# Shaping a nanobody for lumazine synthase

The target is bacterial 6,7-dimethyl-8-ribityllumazine synthase.

Target sequence: MYREINRTQVPQDIAKDFKIAVVYASWHPEIIDKLIEGAKSTAIEANVPEENLQYFQVAGSYEIPQMVECLARSQTYAAIVPLGCVVQGRTNHFDLICNMLSTSLDQIGRKHAVAVSFGIVTAKDMDQAISRADGTKGNKGQEAMNAALSLAVSMKSAQ

Starting nanobody, numbered sequentially like the target: QVQLVESGGGLVQVGGSLRLSCVVSGSIGRINFLGWYRQAPGKRREMVADISRSGTAFYAGSVKGRFTISRDNAKKTSYLQMNNVKPEDTGVYYCRLLQNQTYWGQGTQVTVSS

Co-folded model of the target and the binder:
């Protein structure tokens, strides 16, 4: 059974002024490419100017929180969208890495008052990982960008 | 080490067609986007089209349906097919490669004459 992707509509007049950082890992490049495509598509649909999307590459998912905090500390970005892929069959520390990623990214967003979404595919195997990026079961990059933009709008309104 | 060379610019009549090419020399990473941006006199440089390594294309609203971006990964080349050109399409067209950092070509002039 195929389900349409649910999207929160982002007010386009507000998002046009947002600067967005996209932080992506290099591991599993075919999956990461699809995540970046999804995130970029979502930002364009929300009228974020291309010049306001800035991309930062890191080696692996372990490095993502450090780059995200560096960027959050700058206070330059309305939102930060981390993109990564962790596959259980390729690491003996799957649960540890996934818990570190989710906890660290939440803490950074709260500490610096910056919208930080969770665009990390965590999957049992490569088939599941691919399905989370290729449109078969949605696109995690699209979801993460939408969540980041929606949160950034809400945080701006609460100020 | 990475260099981008545009070609194919020139004078074109309103409603006409033009094809731009961009050849990349040097290393292209496995995660990259090739794109075309343009700058009209007195305006900021804006995205025209962008294309991922897998061939997913993105377009500015003002050119959607008229322009087509494509790429040949073996030749490290991107192409911008410009159809039904308008005076507003006049400007300097820059090739861009996004990978570990952003690389720009030197630009090629496109002038649409009425």
């Amino acid at each position: 059974m195929y389900r349409e992707i649910n999207r929160t509509q982002v007010p386009q007049d507000i998002a046009k002024d947002f600067k967005i950082a996209v932080v992506y890992a290099s591991w599993h490049p075919e999956i990461i490419d699809k995540l970046i495509e999804g995130a970029k598509s979502t930002a364009i649909e929300a009228n974020v100017p291309e010049e306001n999307l800035q991309y930062f590459q890191v080696a692996g998912s372990y490095e993502i929180p450090q780059m995200v905090e560096c960027l959050a500390r700058s206070q330059t970005y309305a939102a930060i969208v981390p993109l990564g892929c962790v596959v259980q069959g390729r690491t003996n520390h799957f649960d540890l890495i996934c818990n570190m990623l989710s906890t660290s990214l939440d803490q950074i967003g709260r500490k610096h008052a910056v919208a930080v979404s969770f665009g990390i595919v965590t999957a049992k195997d490569m088939d599941q990982a691919i399905s989370r990026a290729d449109g078969t079961k949605g696109n995690k990059g699209q979801e993460a960008m939408n969540a980041a933009l929606s949160l950034a709008v809400s945080m701006k309104s609460a100020q | 080490q990475v260099q981008l060379v545009e070609s194919g610019g020139g004078l074109v009549q309103v409603g006409g067609s033009l094809r731009l090419s961009c050849v990349v020399s040097g290393s292209i990473g496995r995660i990259n986007f090739l794109g075309w941006y343009r700058q009209a006199p007195g305006k900021r440089r804006e995205m025209v089209a962008d294309i991922s390594r897998s061939g997913t294309a993105f377009y500015a609203g003002s050119v959607k349906g008229r322009f087509t971006i494509s790429r040949d990964n073996a030749k490290k080349t991107s192409y911008l097919q410009m159809n039904n050109v308008k005076p507003e399409d006049t400007g300097v067209y820059y090739c861009r490669l996004l990978q570990n950092q952003t690389y720009w070509g030197q630009g090629t002039q496109v002038t649409v004459s009425s």

Every structure and outcome here is a computed prediction, and none has been checked by experiment.

## The CDR1 and CDR2 loops

Problem: What happens when the binder takes phenylalanine in place of Ile31, in CDR1, and glutamate in place of Asp50, in CDR2?

Solution: The mutant scores far below the starting sequence, which remains the working design. Ile31 nestles against the target's Tyr24, Pro29 and Ile32, while Asp50 forms a salt bridge with target Lys40. The mutant cannot be placed reliably, so its contacts are unknown. Both replacements are larger, and either could crowd the interface.

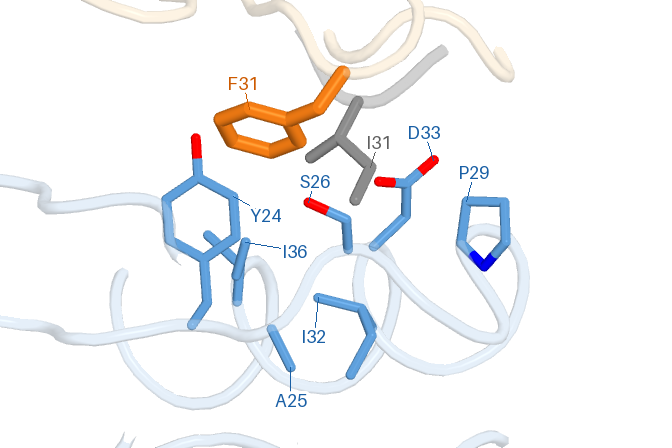
Phenylalanine (orange) in place of binder Ile31 (gray), with target residues in blue, including Tyr24, Pro29 and Ile32. Only one of the repeated predictions is pictured each time, with dashes for its possible hydrogen bonds; the text goes by what most predictions agree on, which may be fewer bonds.

Problem: How does asparagine in place of Arg53 fare in CDR2?

Solution: It is predicted to impair binding. Arg53 only grazes target Asp33, yet without it no dependable binding mode emerges. Its positive charge may help attract that acidic residue even without close contact.

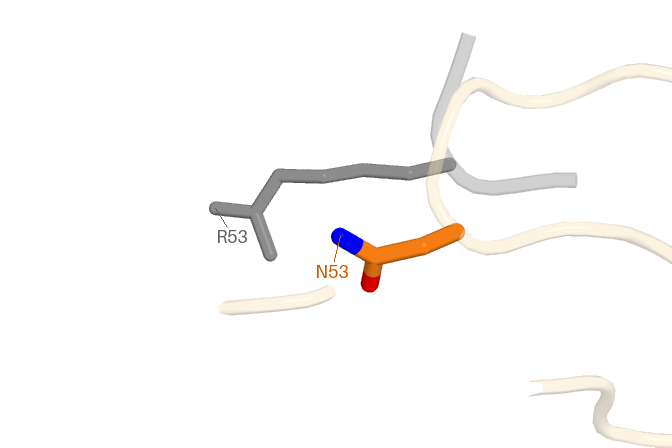
Asparagine in place of binder Arg53, with no target residue near enough to draw.

Problem: What about lysine in place of Arg30, in CDR1, with glutamate in place of Phe58, in CDR2?

Solution: The pair scores far below the working design, with no trustworthy placement. Arg30 rests on target Pro29, and the Phe58 ring lies across the target's helical Glu37, Lys40, Ser41 and Ile44. Glutamate would trade that broad surface for a negative charge near Glu37, a plausible cost, though the lysine may contribute.

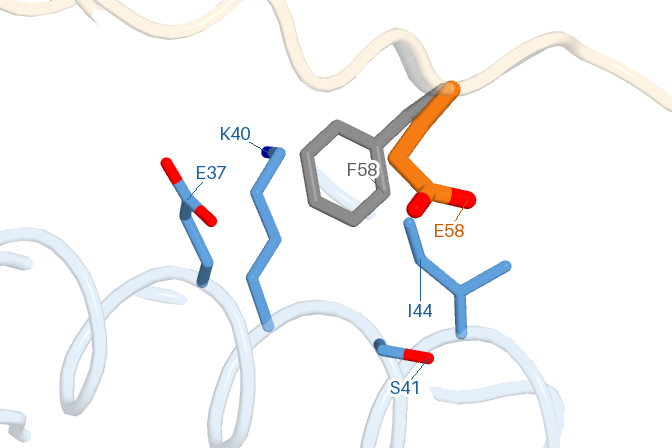
Glutamate in place of binder Phe58, overlaid on the earlier pose beside target Glu37, Lys40, Ser41 and Ile44.

## Loop residues around the target helix

Problem: Suppose CDR1 takes histidine in place of Phe33, and CDR3 methionine in place of Leu98. What follows?

Solution: Predicted binding is severely impaired. Phe33 covers target Ile36 and Glu37, and Leu98 leans on Tyr55 in a target strand. The mutant's position is unresolved. Two hydrophobic side chains change at once, so neither can be singled out.

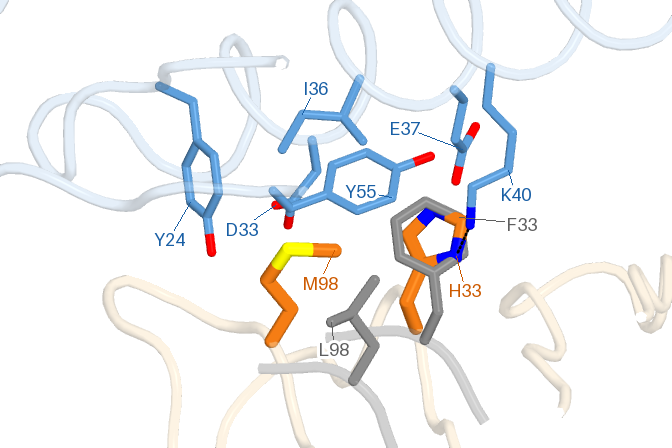
Histidine in place of binder Phe33 and methionine in place of Leu98, near target Ile36, Glu37 and Tyr55.

Problem: How does the binder respond to serine in place of Arg30, valine in place of Thr56 and alanine in place of Asn100, one substitution per loop?

Solution: It scores far below the working design and finds no convincing orientation. Serine shortens the side chain meeting target Pro29, valine lacks the hydroxyl that can bond to target Glu37, and alanine trims a residue that brushes target Gln57. This mutant alone cannot separate their effects.

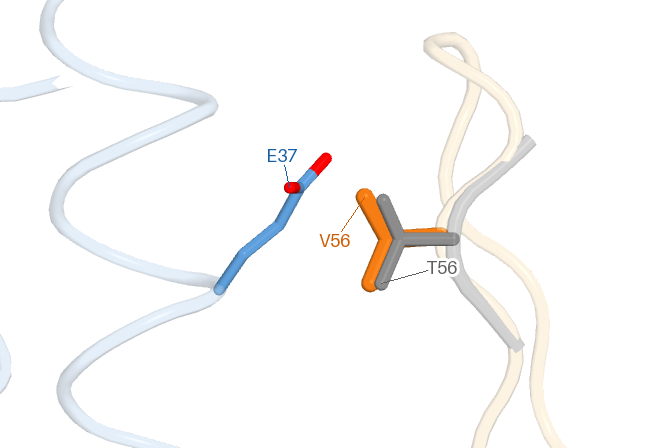
Valine in place of binder Thr56, overlaid on the earlier pose beside target Glu37.

Problem: What does isoleucine in place of Phe33 do on its own in CDR1?

Solution: It is predicted to impair binding sharply. The ring's contacts with target Ile36 and Glu37 give way to an uncertain complex. Since isoleucine is also hydrophobic, the size and flat shape of phenylalanine probably matter.

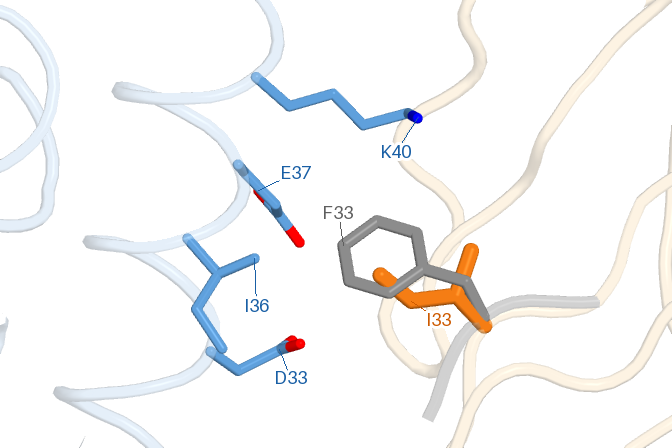
Isoleucine in place of binder Phe33, overlaid on the earlier pose near target Ile36 and Glu37.

Problem: And asparagine in place of Phe33, at the same binder position?

Solution: This too scores far below the working design, and its contacts cannot be assigned. A small polar amide is likely a poor cover for the hydrocarbon side chain of target Ile36.

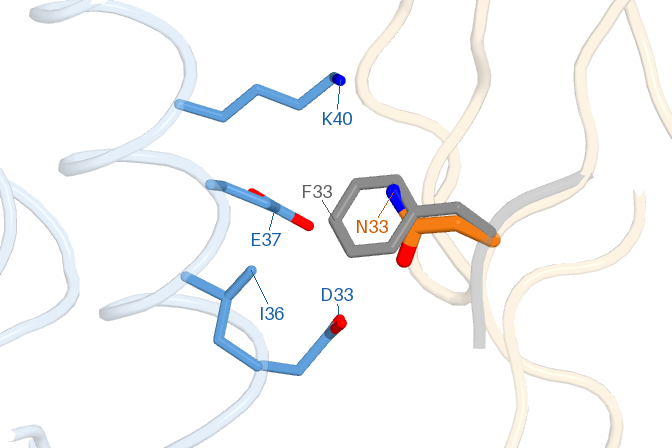
Asparagine in place of binder Phe33, overlaid on the earlier pose near target Ile36 and Glu37.

Problem: What comes of giving the binder isoleucine in place of Arg30, lysine in place of Phe33 and lysine in place of Arg96?

Solution: The combination greatly impairs predicted binding, leaving no reliable arrangement. Beyond the CDR1 contacts with target Pro29 and Ile36, it alters CDR3's Arg96, which forms a salt bridge with target Glu50. Losing the Phe33 ring could be explanation enough, so we learn little about the other substitutions.

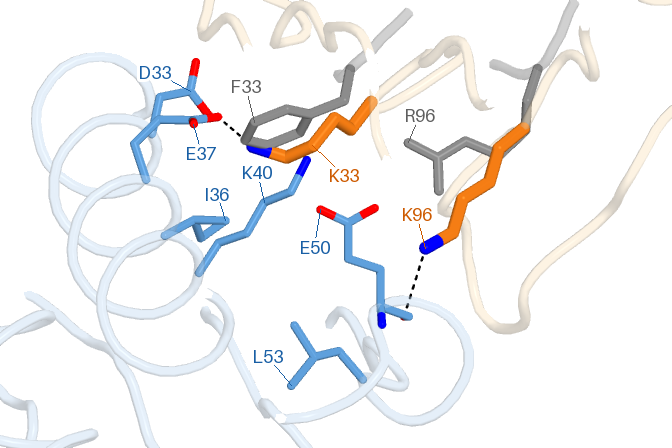
Lysines in place of binder Phe33 and Arg96, with target residues including Ile36, Lys40 and Glu50.

Problem: How does CDR2 handle asparagine in place of Ser52?

Solution: The mutant lands far below the working design. Ser52 sits against target Glu37 and hydrogen-bonds to it. Asparagine can also donate hydrogen bonds, but yields no credible docking, suggesting that this spot needs the short reach of serine.

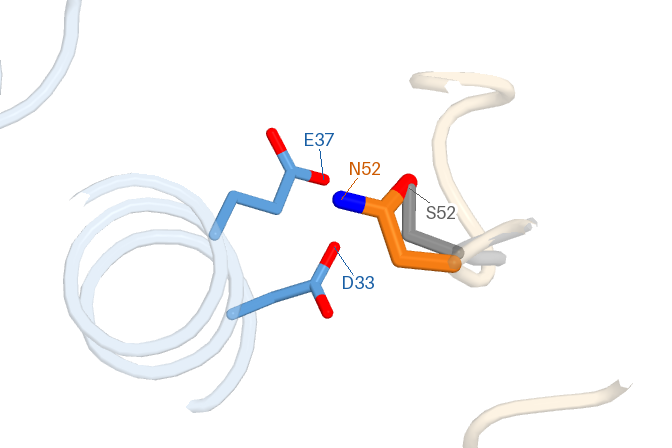
Asparagine in place of binder Ser52, overlaid on the earlier pose beside target Asp33 and Glu37.

## Facing the target strands

Problem: What is the effect of alanine in place of Asn100 alone, in CDR3?

Solution: It is predicted to improve binding, and this mutant becomes the working design. Both residues make only glancing contact with target Gln57, so the contacts do not explain the gain. The same substitution appeared in an earlier triple mutant, showing how a group can hide a useful member.

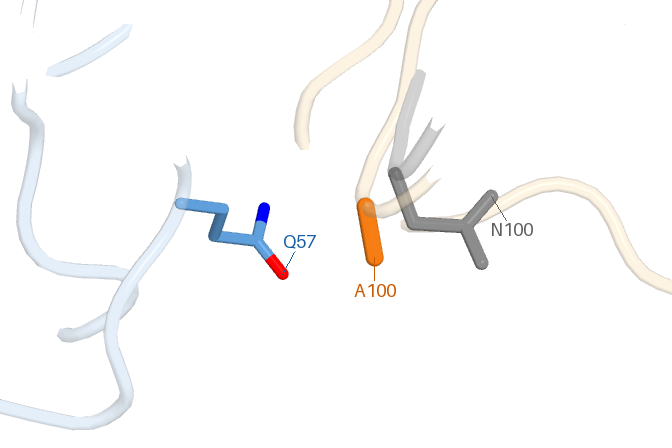
Alanine in place of binder Asn100, beside target Gln57.

Problem: With Ala100 retained, what happens when CDR1 takes phenylalanine in place of Ile31 and tryptophan in place of Phe33?

Solution: The result scores far below the working design. In that design, Ile31 meets target Tyr24, Ser26, Pro29 and Ile32, and Phe33 meets target Ile36. The bulkier replacements may not fit, although the modelled complex is too uncertain to show a clash.

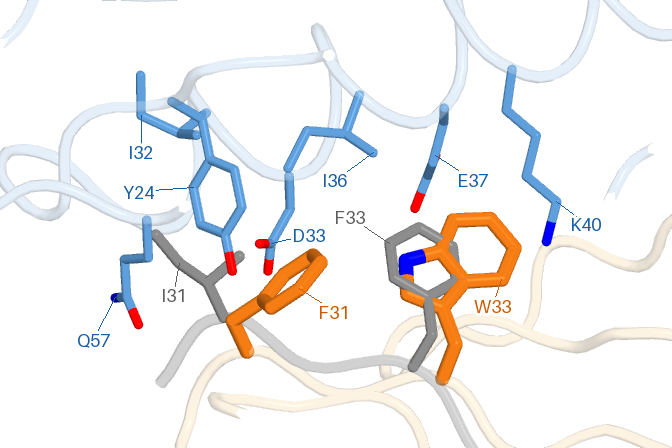
Phenylalanine in place of binder Ile31 and tryptophan in place of Phe33, near target Tyr24, Ile32 and Ile36.

Problem: What does methionine in place of Gln99 do in CDR3?

Solution: It scores below the working design. Gln99 only skims target Tyr24, whereas Met99 makes a backbone hydrogen bond to it. The contacts leave the decline unexplained: an extra bond need not mean a better interface.

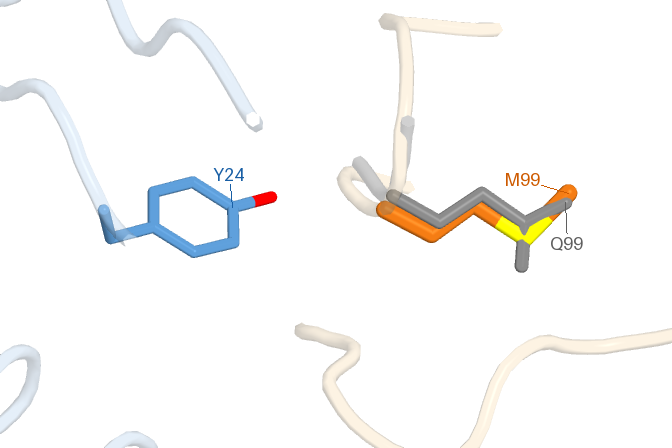
Methionine in place of binder Gln99, beside target Tyr24.

## Along the helix's charged face

Problem: How does CDR2 fare with lysine in place of Arg53 and tyrosine in place of Ser54?

Solution: Binding is predicted to be heavily impaired, and no clear pose emerges. Arg53 lightly touches target Asp33, while Ser54 hydrogen-bonds to target Glu37. Lysine preserves the charge, making the bulky tyrosine a reasonable suspect, but neither is tested alone.

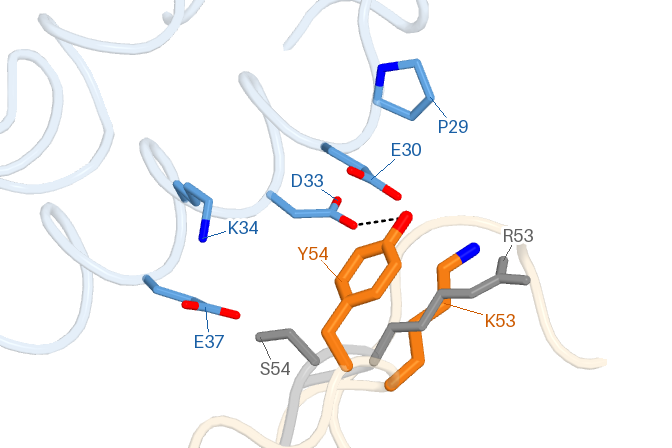
Tyrosine in place of binder Ser54 and lysine in place of Arg53, near target Asp33, Lys34 and Glu37.

Problem: In the same loop, what about glycine in place of Asp50 and glutamine in place of Phe58?

Solution: This mutant falls far below the working design and cannot be positioned with confidence. Glycine removes the salt-bridge partner of target Lys40, and glutamine removes the ring lying against that same lysine and its neighbours. Either loss could loosen the modelled hold on the helix.

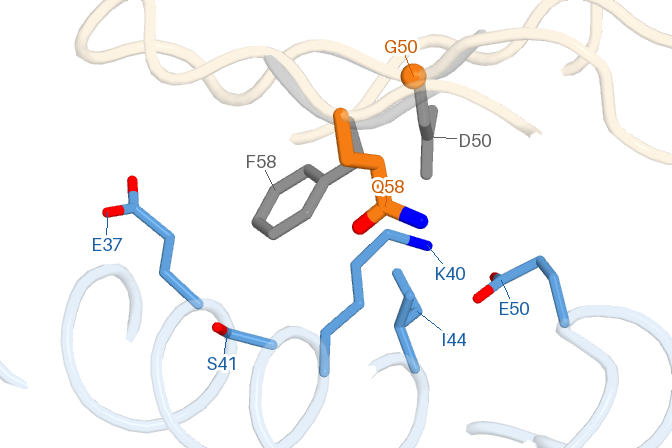
Glutamine in place of binder Phe58 and glycine in place of Asp50, overlaid on the earlier pose near target Lys40, Ile44 and Glu50.

Problem: What if the binder carries glutamate in place of Arg30, leucine in place of Phe33 and isoleucine in place of Ala100?

Solution: Predicted binding is strongly impaired. The old residues meet target Pro29, Ile36 and, faintly, Gln57, while the new contacts are undetermined. The result fits a need for the Phe33 ring without isolating it.

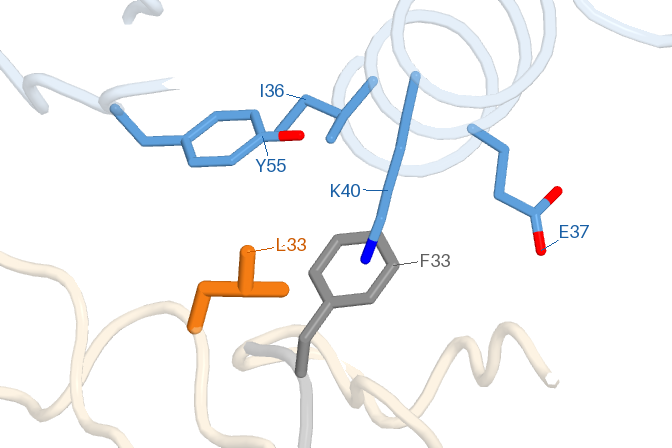
Leucine in place of binder Phe33, near target Ile36, Glu37, Lys40 and Tyr55.

Problem: What follows from leucine in place of Asn32, in CDR1, and histidine in place of Ser54, in CDR2?

Solution: The pair scores above the working design and is carried forward. Asn32 has no lasting contact, but Leu32 reaches hydrophobic target Ile36. His54 exchanges serine's bond to target Glu37 for hydrogen bonds to target Glu30 and Asp33.

Elsewhere in the binder, Arg30 gains a salt bridge with target Asp33, Phe33 reaches target Lys40, and Ile31 lets go of target Tyr24, Pro29 and Ile32. The gain could come from either substitution or from this wider rearrangement.

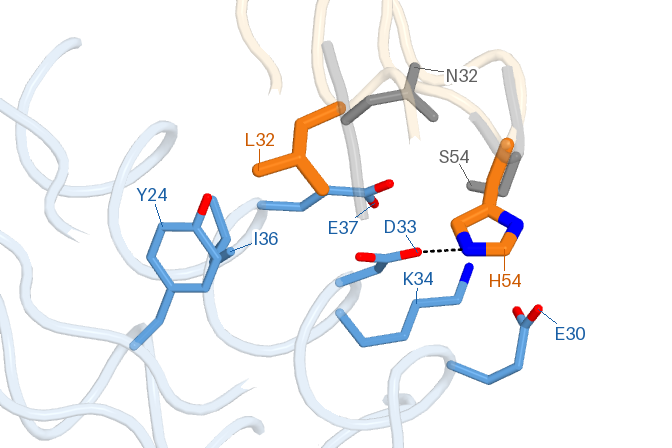
Histidine in place of binder Ser54 and leucine in place of Asn32, near target Glu30, Asp33, Ile36 and Glu37.

Problem: How does this binder respond to serine in place of His54, valine in place of Thr56 and methionine in place of Gln99?

Solution: The trio is predicted to improve binding and joins the working design. Ser54 returns to bonding with target Glu37, giving up histidine's partners. Val56 stays against Glu37 without threonine's hydrogen bond. Met99 lacks the backbone bond that Gln99 by now makes to target Tyr24, and binder Tyr37 loses its hydrogen bond to target Glu50.

These contacts do not readily explain the gain. Met99 scored lower on its own, so its effect may depend on context or be outweighed here.

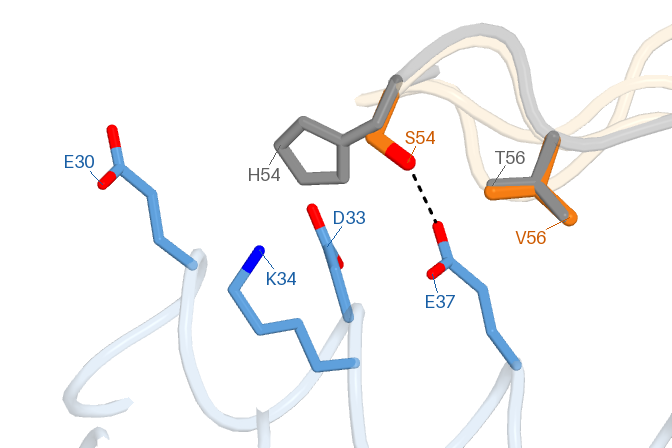
Serine in place of binder His54 and valine in place of Thr56, near target Glu30, Asp33 and Glu37.

Problem: What happens in CDR1 with tyrosine in place of Arg30 and tryptophan in place of Phe33?

Solution: The mutant scores far below the working design. Tyr30 still rests on target Pro29, but replaces the salt bridge to target Asp33 with a hydrogen bond. Trp33 keeps contact with target Ile36, Lys40 and Tyr55, adds Glu37 and hydrogen-bonds to Tyr55, while binder Asp50 stops packing against Lys40. The lost charge pair or the larger ring may outweigh the added contacts.

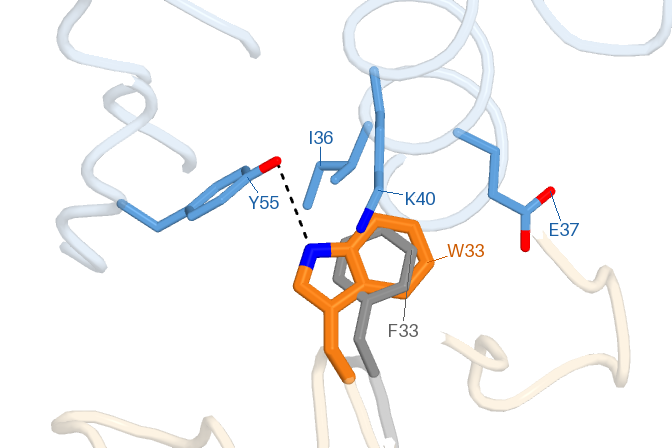
Tryptophan in place of binder Phe33, among target Ile36, Glu37, Lys40 and Tyr55.

## What this target wants

The best design scores far above the start. It has leucine in place of Asn32, valine in place of Thr56, methionine in place of Gln99 and alanine in place of Asn100.

Final sequence: QVQLVESGGGLVQVGGSLRLSCVVSGSIGRILFLGWYRQAPGKRREMVADISRSGVAFYAGSVKGRFTISRDNAKKTSYLQMNNVKPEDTGVYYCRLLMAQTYWGQGTQVTVSS

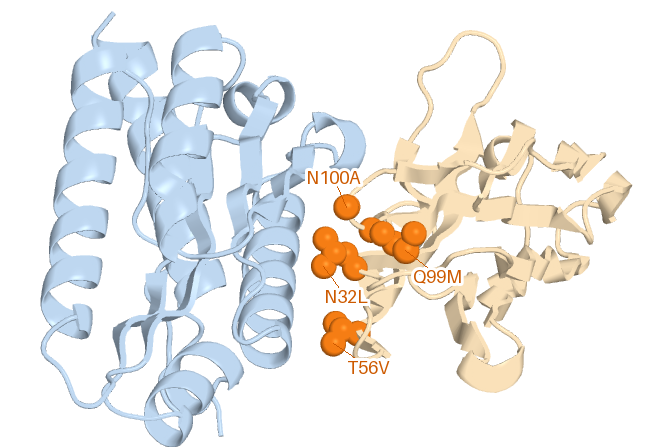
The final complex, with the target pale blue, the binder pale orange and side chains that differ from the start as orange spheres.

The predictions favor hydrophobic cover for the target's helix and neighbouring strands. Binder Phe33 lies over target Ile36, Lys40 and Tyr55, and binder Phe58 along the helix from Glu37 to Ile44. Binder Leu32 meets target Tyr24 and Ile36, and binder Leu98 meets Tyr55. Evidence is firmest for Phe33, the only one of these replaced on its own.

Around that core, they favor small hydroxyl side chains at binder positions 52 and 54 for target Glu37, with valine accepted at 56. Charges pair up: binder Arg30 and Arg53 with target Asp33, binder Asp50 with target Lys40, and binder Arg96 with target Glu50, which framework Tyr37 and Met47 also touch. At the rim, alanine is preferred to asparagine at binder position 100.

The predictions argue against replacing binder Phe33, enlarging Ser52 or neutralizing Arg53. Less certainly, because those substitutions came in groups, they also disfavor polar residues at binder position 58 and phenylalanine at 31.